Q: How does a nanobody grip a largely helical surface where nonpolar side chains lie among glutamines and charged groups? The target is an HTH crp-type domain-containing protein from Listeria grayi.

Target sequence: MMKMKKTLMTNKPLAKQEYYQINKNQAFFHKGSFYILSGIIVCLYKEQFIAAYQAGDTFFMDEDIIPNLTFVAKRDTHLIASEAYMIEEKRNQLIHQFFNQLSSRLVNYSYRTEERITALFFTLGCQIGEVKNNSCTIPSIFTQKELASFTNVTREYYNALYKKWKDEAVITYSKKNWILNNWTSWVARHQM

Starting nanobody: QVQLQESGGGLVQAGGSLRLSCAASGTIFNVLAMGWYRQAPGKEREFVATITSRGNTVYADSVKGRFTISRDNAKNTVYLQMNSLKPEDTAVYYCAVNLTGYPGNSYWGQGTQVTVSS

Modelled complex:
């Protein structure tokens, strides 16, 4: 359910005062930039994963620049409109950030199937994970069907790899979280 | 284009401290992770420390408790505070960032020499 106090009224909108509450699994469609107070938002391009955002992040939505984006809450989410998108330097920084996120998904097709899946989990770990005791804990916000689709593999292939990783304790699953074990190894593998 | 510039290396006596800086030009070092690696003569490059855009940190066992990685998002800069330095910390220290999440797809700085005398 969306709540709006004030929206664009003239050539000079007052976006800073606008507050939004978005229920889990609902899409968000307002143009501008938004700061996440709590919750998780994912950005999809035609149902393909681009980036995940959590509390403390700012994202932007402008269909005139990038059509076919969908922003979906993966938990009950509270946003506040921000003036960053109205300020040229900050708008350019948001656009560059998004371009890097988008282009990082395009390299997917240059890598072997297992590497595409490890890169997806590493990306989620960096964007929405919490590291403790050399493990990275990621909220389980996607189905196996979605994860297979994001990495362009069959569900059967994904499930077989996931089972292998669980048997080898590469990943464990607990209380609706994926836990990436030995995070130092994940970092070393993906930074080199 | 991401370009990385390290600074703060030098010669220091054992037990001393240095602070390395890595300034990133361009807009996006905080999407995934930034880190520090080092390479001593005749050895392979080894992991030192990393920090994610969320501020999560990881350290190599050999530096835990002595080194601290931090970042300043406003300046697009990552730091490595190195305390209680030992001669075995002597190496060229490299800053790295990975924007894509894939191996072999990192940007690297030129490196800065750290020399610890006994």
């Amino acid at each position: 359910m969306m709540k709006m106090k004030k929206t664009l009224m003239t050539n000079k909108p007052l976006a800073k005062q606008e507050y939004y509450q978005i229920n889990k699994n609902q899409a968000f469609f307002h143009k501008g930039s938004f700061y996440i107070l709590s919750g998780i938002i994912v950005c999809l391009y035609k149902e393909q994963f681009i980036a995940a955002y959590q509390a403390g992040d700012t994202f932007f939505m402008d269909e005139d620049i990038i059509p076919n984006l969908t922003f979906v809450a993966k938990r009950d989410t509270h946003l506040i409109a921000s003036e960053a998108y109205m300020i040229e330097e900050k708008r350019n920084q948001l656009i560059h950030q998004f371009f890097n996120q988008l282009s990082s998904r395009l390299v997917n097709y240059s890598y072997r199937t297992e590497e595409r899946i490890t890169a997806l989990f590493f990306t989620l770990g960096c964007q929405i994970g919490e590291v403790k005791n050399n493990s990275c804990t990621i909220p389980s916000i996607f189905t196996q069907k979605e994860l297979a689709s994001f990495t362009n593999v069959t569900r059967e292939y994904y499930n077989a790899l996931y089972k292998k990783w669980k048997d080898e304790a590469v990943i464990t699953y607990s209380k609706k979280n994926w836990i990436l074990n030995n995070w130092t190894s994940w970092v070393a593998r993906h930074q080199m | 284009q991401v370009q990385l510039q390290e600074s703060g290396g030098g010669l220091v006596q054992a037990g001393g401290s240095l602070r390395l800086s890595c300034a990133a030009s361009g807009t996006i070092f905080n999407v995934l992770a930034m880190g520090w690696y080092r390479q001593a003569p005749g050895k392979e490059r080894e992991f030192v420390a990393t920090i994610t855009s969320r501020g999560n940190t990881v350290y190599a066992d050999s530096v835990k408790g002595r080194f601290t990685i931090s970042r300043d998002n406003a300046k697009n800069t990552v730091y490595l505070q190195m305390n209680s330095l030992k001669p075995e910390d002597t190496a060229v220290y490299y800053c790295a960032v990975n924007l894509t999440g894939y191996p072999g797809n990192s940007y690297w700085g030129q490196g800065t020499q750290v020399t610890v005398s006994s």

A: It has to cover nonpolar surface without stranding polar groups. Every structure and binding outcome here is a computational prediction, not a measurement. Numbering runs sequentially along each chain, without an antibody scheme, and all substitutions are in the binder.

Q: What does Thr52→Leu do in CDR2, where threonine rests against target Cys126?

A: The modelled interaction is essentially unchanged, so the starting design remains the incumbent, the best so far. Leucine also reaches target Trp183, but binder Val58 loses that contact, perhaps an even trade.

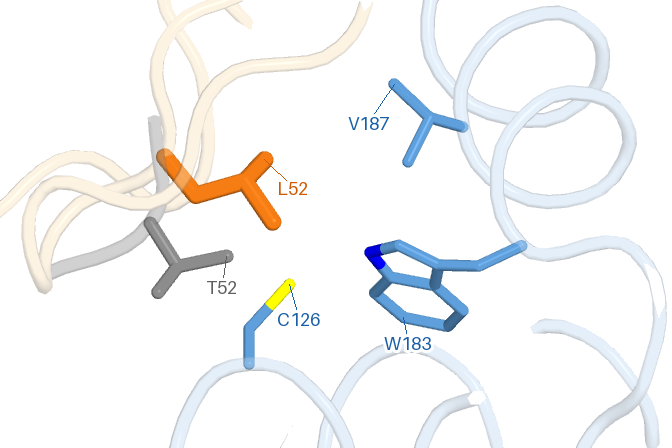
Thr52→Leu, with the old side chain gray, the new one orange, and target Cys126, Trp183 and Val187 blue. The close-ups each come from a single predicted structure, whose polar contacts are dashed; the text goes by what most predictions agree on, which may be fewer bonds.

Q: And Ala33→Leu in CDR1? The alanine backbone hydrogen-bonds to target Gln191.

A: This mutant is predicted to improve binding and becomes the incumbent. Leucine lies against Gln191 in place of that bond, suggesting that added packing outweighs the loss.

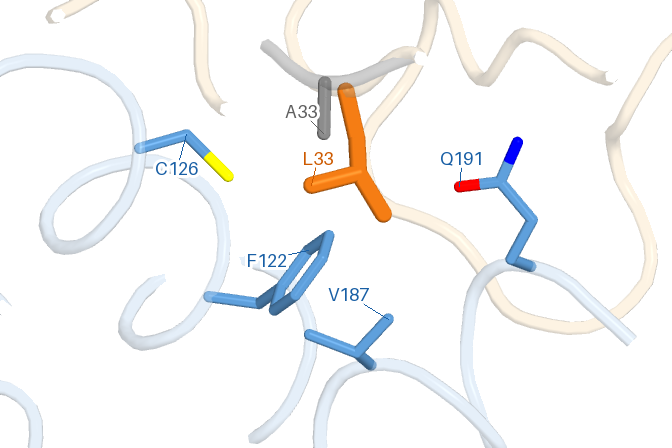
Ala33→Leu beside target Phe122, Cys126, Val187 and Gln191.

Q: What about Arg54→Leu + Pro103→Phe? In CDR2, arginine forms a salt bridge with target Asp57 and bonds to the Ala55 backbone; in CDR3, proline contacts target His190.

A: Predicted binding holds level, and neither is kept. The pose shifts, with Phe103 meeting target Tyr111, Ala119 and His190 while Leu54 merely grazes target Gln54. Aromatic packing may offset the lost polar bonds.

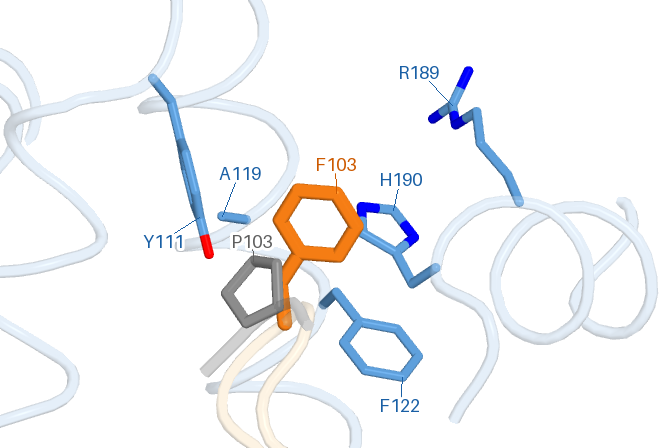
Pro103→Phe near target Tyr111, Ala119 and His190, with the old binder overlaid on the new pose.

Q: How does Val58→Pro + Tyr102→Arg fare? CDR2's valine brushes target Val131, Trp183 and Thr184. CDR3's tyrosine lies against target Val107, Asn108, Tyr111, Arg116 and Ala119, hydrogen-bonding to Asn108.

A: The modelled interaction gets much weaker, and the incumbent stays. No reliable pose emerges. Proline might distort the backbone, or arginine might repel target Arg116, but their effects cannot be separated.

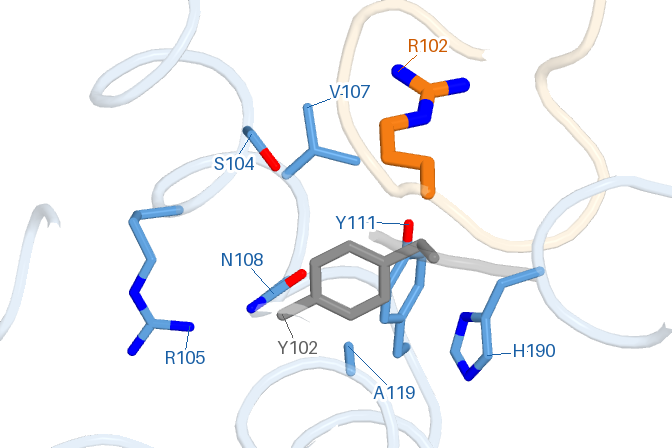
Tyr102→Arg with target Val107, Asn108, Tyr111 and Ala119.

Q: What happens at that same patch with Tyr102→Gly alone?

A: It is predicted to impair binding and is dropped. Glycine only skims target Tyr111, Ala119 and His190, so the ring's broad packing probably matters.

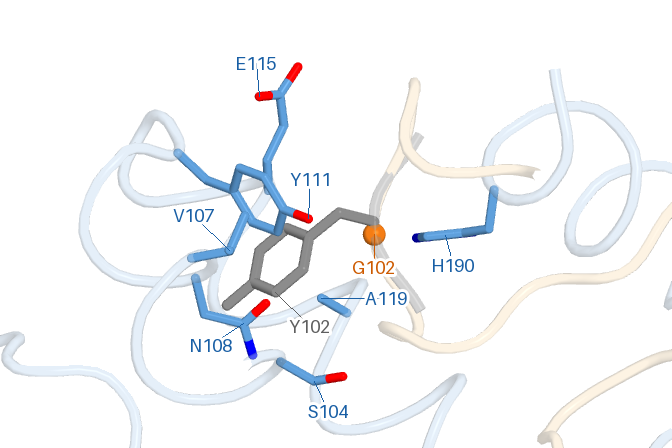
Tyr102→Gly facing target Asn108, Tyr111, Ala119 and His190.

Q: And Asn98→Leu, where the CDR3 asparagine bonds to the backbone of target His190?

A: There is little predicted change, so asparagine stays. Leucine settles against target Phe122 and His190, apparently compensating for the hydrogen bond.

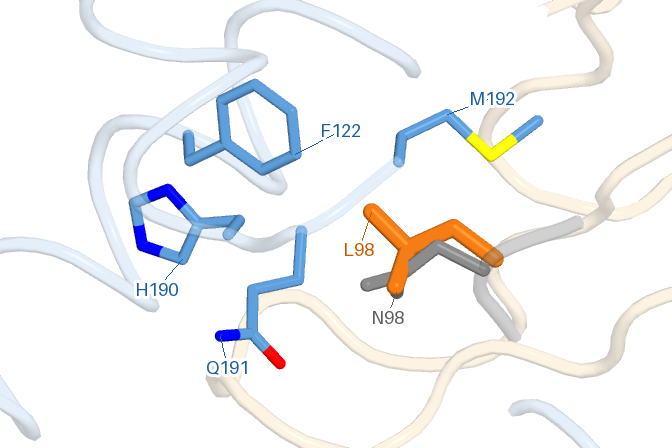
Asn98→Leu among target Phe122, His190, Gln191 and Met192.

Q: What of Arg54→Trp + Gly101→Tyr + Asn105→Leu? Arginine pairs with target Asp57. In CDR3, glycine lightly touches target Ala119, Phe122, Thr123 and His190, and asparagine grazes target Tyr111.

A: Together they are predicted to impair binding severely, and all are discarded. Without a dependable pose, crowding by the bulkier side chains is only a guess.

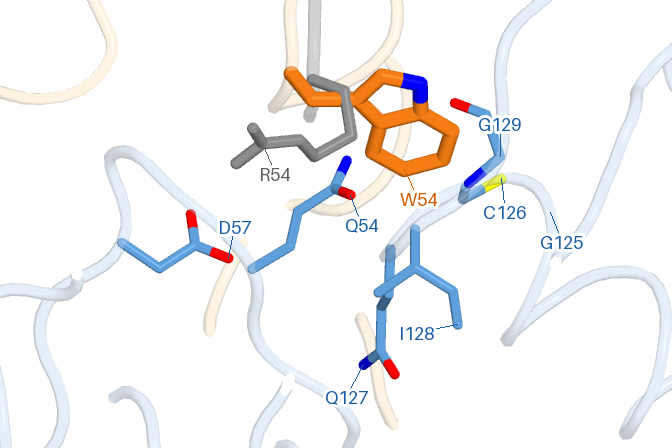
Arg54→Trp near target Gln54, Asp57 and Gln127, with the mutant overlaid on the earlier pose.

Q: How about Val31→Ile, at a CDR1 position with no stable target contact?

A: Modelled binding stays about the same, and valine remains. Isoleucine finds no steady partner either, which may explain the indifference.

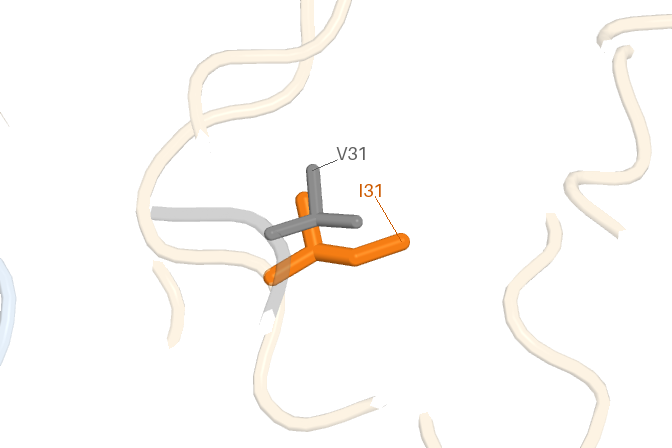
Val31→Ile, with no target residue close enough to draw.

Q: Nearby, binder Phe29 brushes target Gln97 and Asn100. What does Phe29→Tyr do?

A: It makes no clear difference to predicted binding and is not retained. Tyrosine sits more firmly against Gln97, but its hydroxyl gains no evident bond.

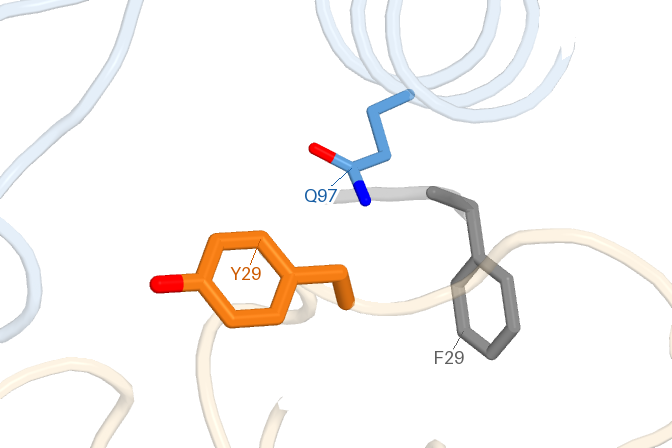
Phe29→Tyr beside target Gln97, with the old binder overlaid on the new pose.

Q: What about Tyr102→Phe, given that tyrosine both covers its patch and hydrogen-bonds to target Asn108?

A: The modelled interaction holds steady, and tyrosine stays. Phenylalanine touches the same target residues without that bond, suggesting that the ring matters more than the hydroxyl.

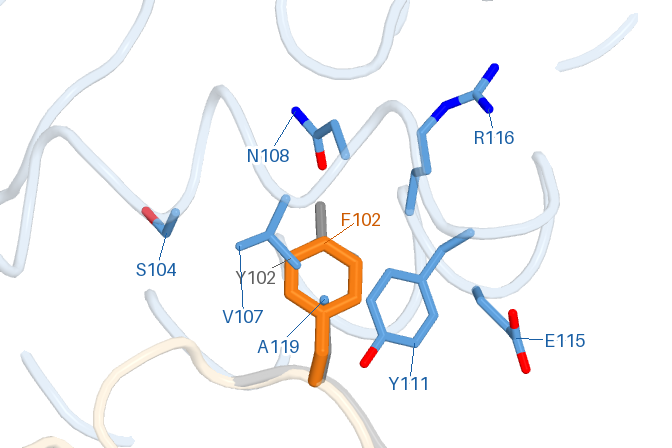
Tyr102→Phe with target Val107, Asn108, Tyr111, Arg116 and Ala119.

Q: And Asn56→Arg? This CDR2 asparagine hydrogen-bonds to the backbones of target Gly129 and Val131.

A: The modelled interaction gets weaker, leaving the incumbent in place. Arginine still touches Val131 but makes neither bond. A long, charged side chain may fit poorly against this stretch of backbone.

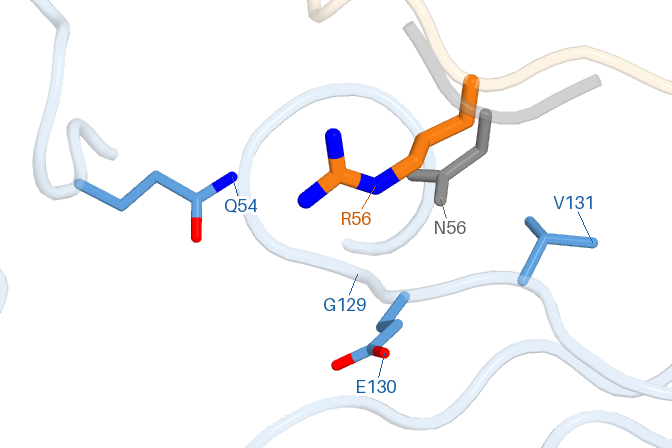
Asn56→Arg beside target Gly129, Glu130 and Val131.

Q: How does Phe29→Met + Thr52→Leu fare? Phenylalanine skims target Gln97 and Asn100, and threonine contacts target Cys126.

A: The pair is predicted to improve binding and joins Leu33 in the incumbent. In a shifted pose, methionine lies against Gln97, while leucine only brushes target Cys126, Val131 and Trp183. Methionine's flexibility may let CDR1 resettle, but Leu52 was neutral only in an earlier background, so neither earns sole credit.

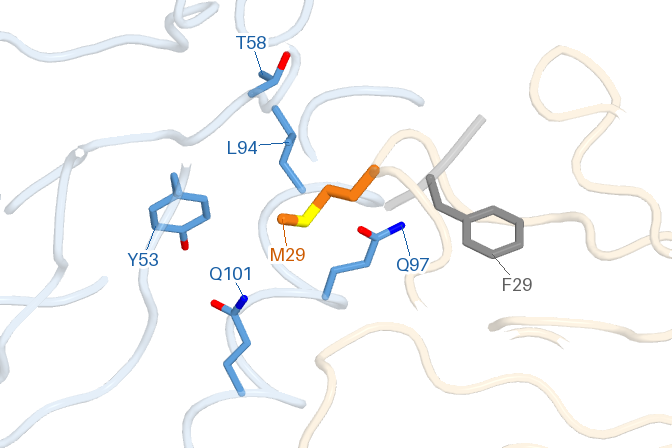
Phe29→Met near target Thr58, Leu94 and Gln97, with the old binder overlaid on the new pose.

Q: What of Gly26→Val in CDR1, where glycine grazes target Gln93?

A: This substitution is predicted to impair binding and is set aside. Valine finds no stable partner, the pose moves, and binder Thr27 and Ile28 lose hydrogen bonds to target Gln97 and Gln93. Glycine may permit a loop shape that valine resists.

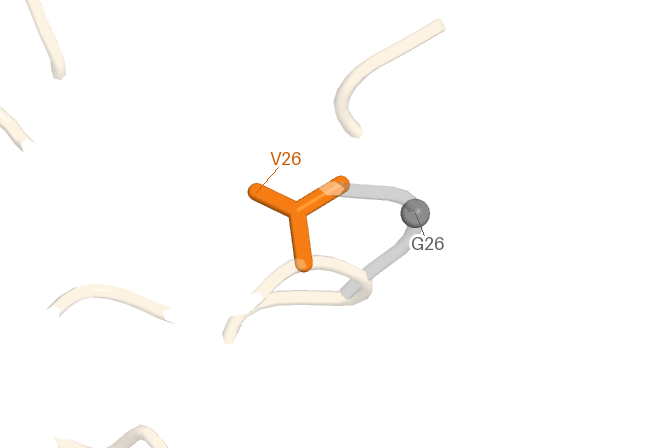
Gly26→Val, with the old binder overlaid on the new pose and no target residue close enough to draw.

Q: And Ala96→Ile, at the base of CDR3? Alanine just reaches target Met192.

A: The modelled interaction gets stronger, making this mutant the incumbent. Isoleucine rests against target Gln191, plausibly filling space that alanine leaves open.

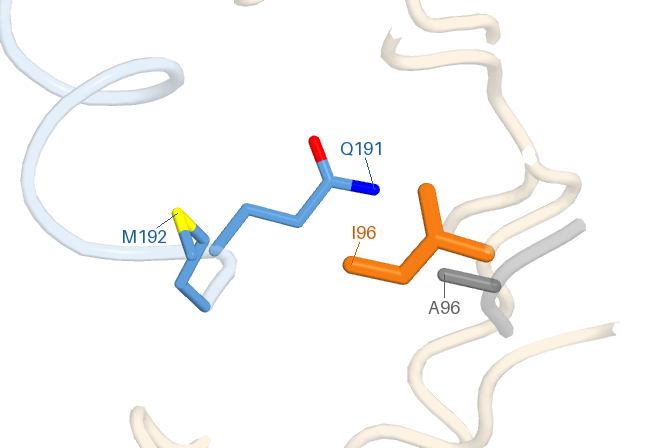
Ala96→Ile beside target Gln191 and Met192.

Q: What happens with Met29→Trp + Val31→Ile + Asn56→Gly? Methionine contacts target Gln93 and Leu94, valine has no steady partner, and asparagine now only rests on target Val131.

A: They are predicted to improve binding, and all three are carried forward. Tryptophan spreads across target Thr58, Ala84, Lys90, Gln93, Leu94 and Gln97, while Ile31 stays unengaged and Gly56 skims Val131. The broad ring is a plausible contributor, though this mutant does not isolate it.

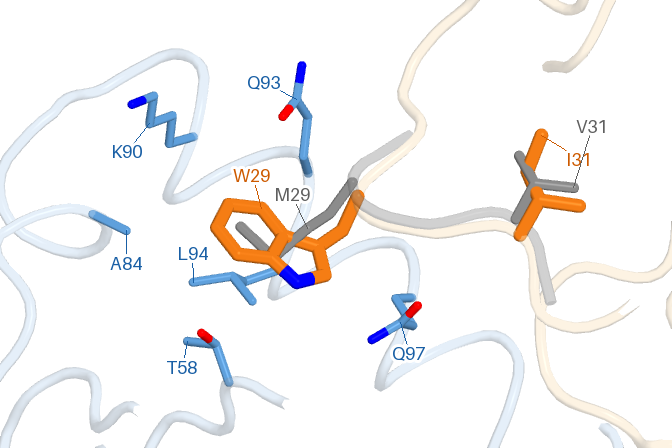
Met29→Trp + Val31→Ile with target Thr58, Ala84, Lys90, Gln93, Leu94 and Gln97.

Q: How about Asn98→Arg, now that asparagine lightly touches target Gln191?

A: The modelled interaction gets far weaker, so asparagine remains. Arginine lies against Gln191 and bonds to the backbones of target His190 and Gln191, while binder Gly101 loses its bond to target Thr123. These contacts do not explain so large a drop.

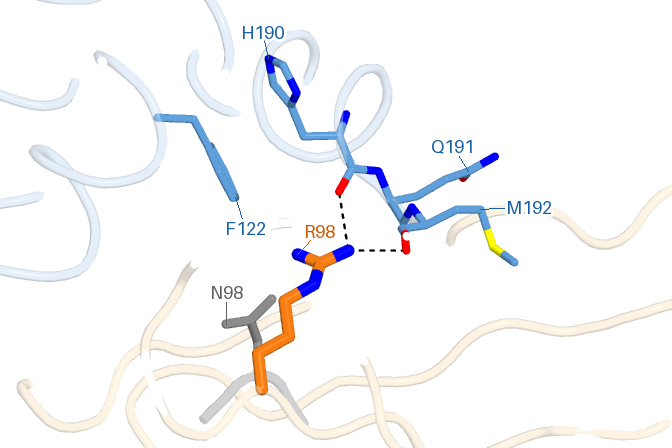
Asn98→Arg among target Phe122, His190, Gln191 and Met192.

Q: And Trp29→Tyr, where tryptophan covers the patch around target Leu94?

A: Predicted binding is about equal, and tryptophan stays. Tyrosine retains target Thr58, Gln93 and Leu94, which may be the part of the patch that counts.

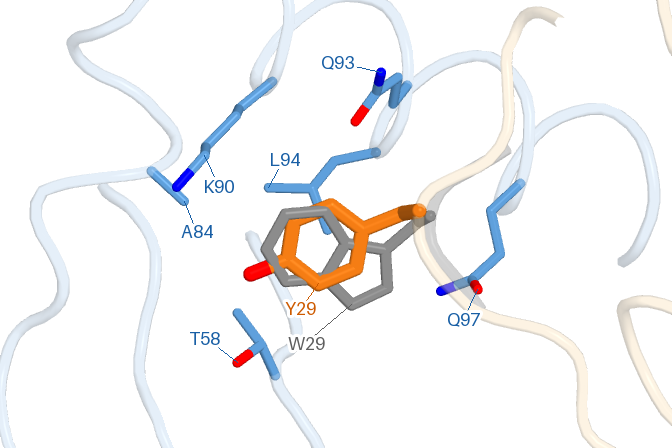
Trp29→Tyr with target Thr58, Ala84, Lys90, Gln93, Leu94 and Gln97.

Q: Which design comes out best overall?

A: The one carrying Phe29→Trp + Val31→Ile + Ala33→Leu + Thr52→Leu + Asn56→Gly + Ala96→Ile. Its modelled interaction is far stronger than the starting design's, and its interface is confidently predicted.

Final nanobody: QVQLQESGGGLVQAGGSLRLSCAASGTIWNILLMGWYRQAPGKEREFVATILSRGGTVYADSVKGRFTISRDNAKNTVYLQMNSLKPEDTAVYYCIVNLTGYPGNSYWGQGTQVTVSS

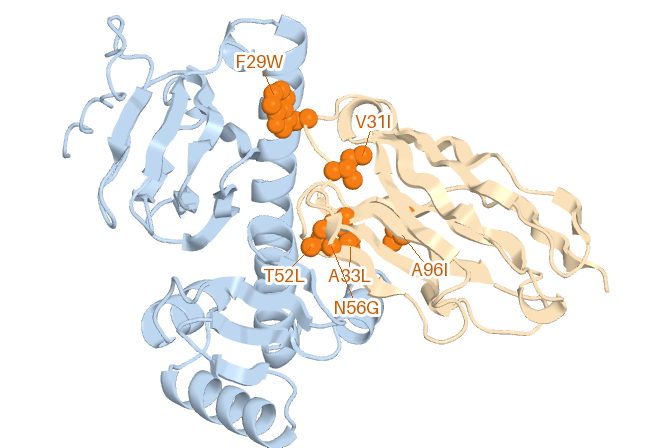
The final complex, with the target pale blue, the binder pale orange and the substituted side chains as orange spheres.

Q: So what does this target want from a binder?

A: The predictions favor aromatic rings at binder positions 29 and 102. Tryptophan or tyrosine at 29 covers target Thr58, Gln93 and Leu94. Tyrosine and phenylalanine serve alike at 102 in the earlier pose, though Tyr102 ends up against target Gln101, Ser104, Arg105 and Thr123, bonded to the Ile50 backbone, where that swap is untested.

They also favor aliphatic side chains at 33 and 96, each introduced beside target Gln191, although Leu33 is not among the final contacts. Binder Leu32 and Leu52 cover target Cys126, and binder Phe47 and Val58 meet the helix around target Thr184. Binder Arg54 pairs with target Asp57, though that bridge appears dispensable.

The predictions argue against arginine at binder positions 56 and 98, valine at 26, and removing the ring at 102. Pro58, Trp54, Tyr101 and Leu105 appear only in combinations with much weaker modelled binding, so they warrant caution without individual blame.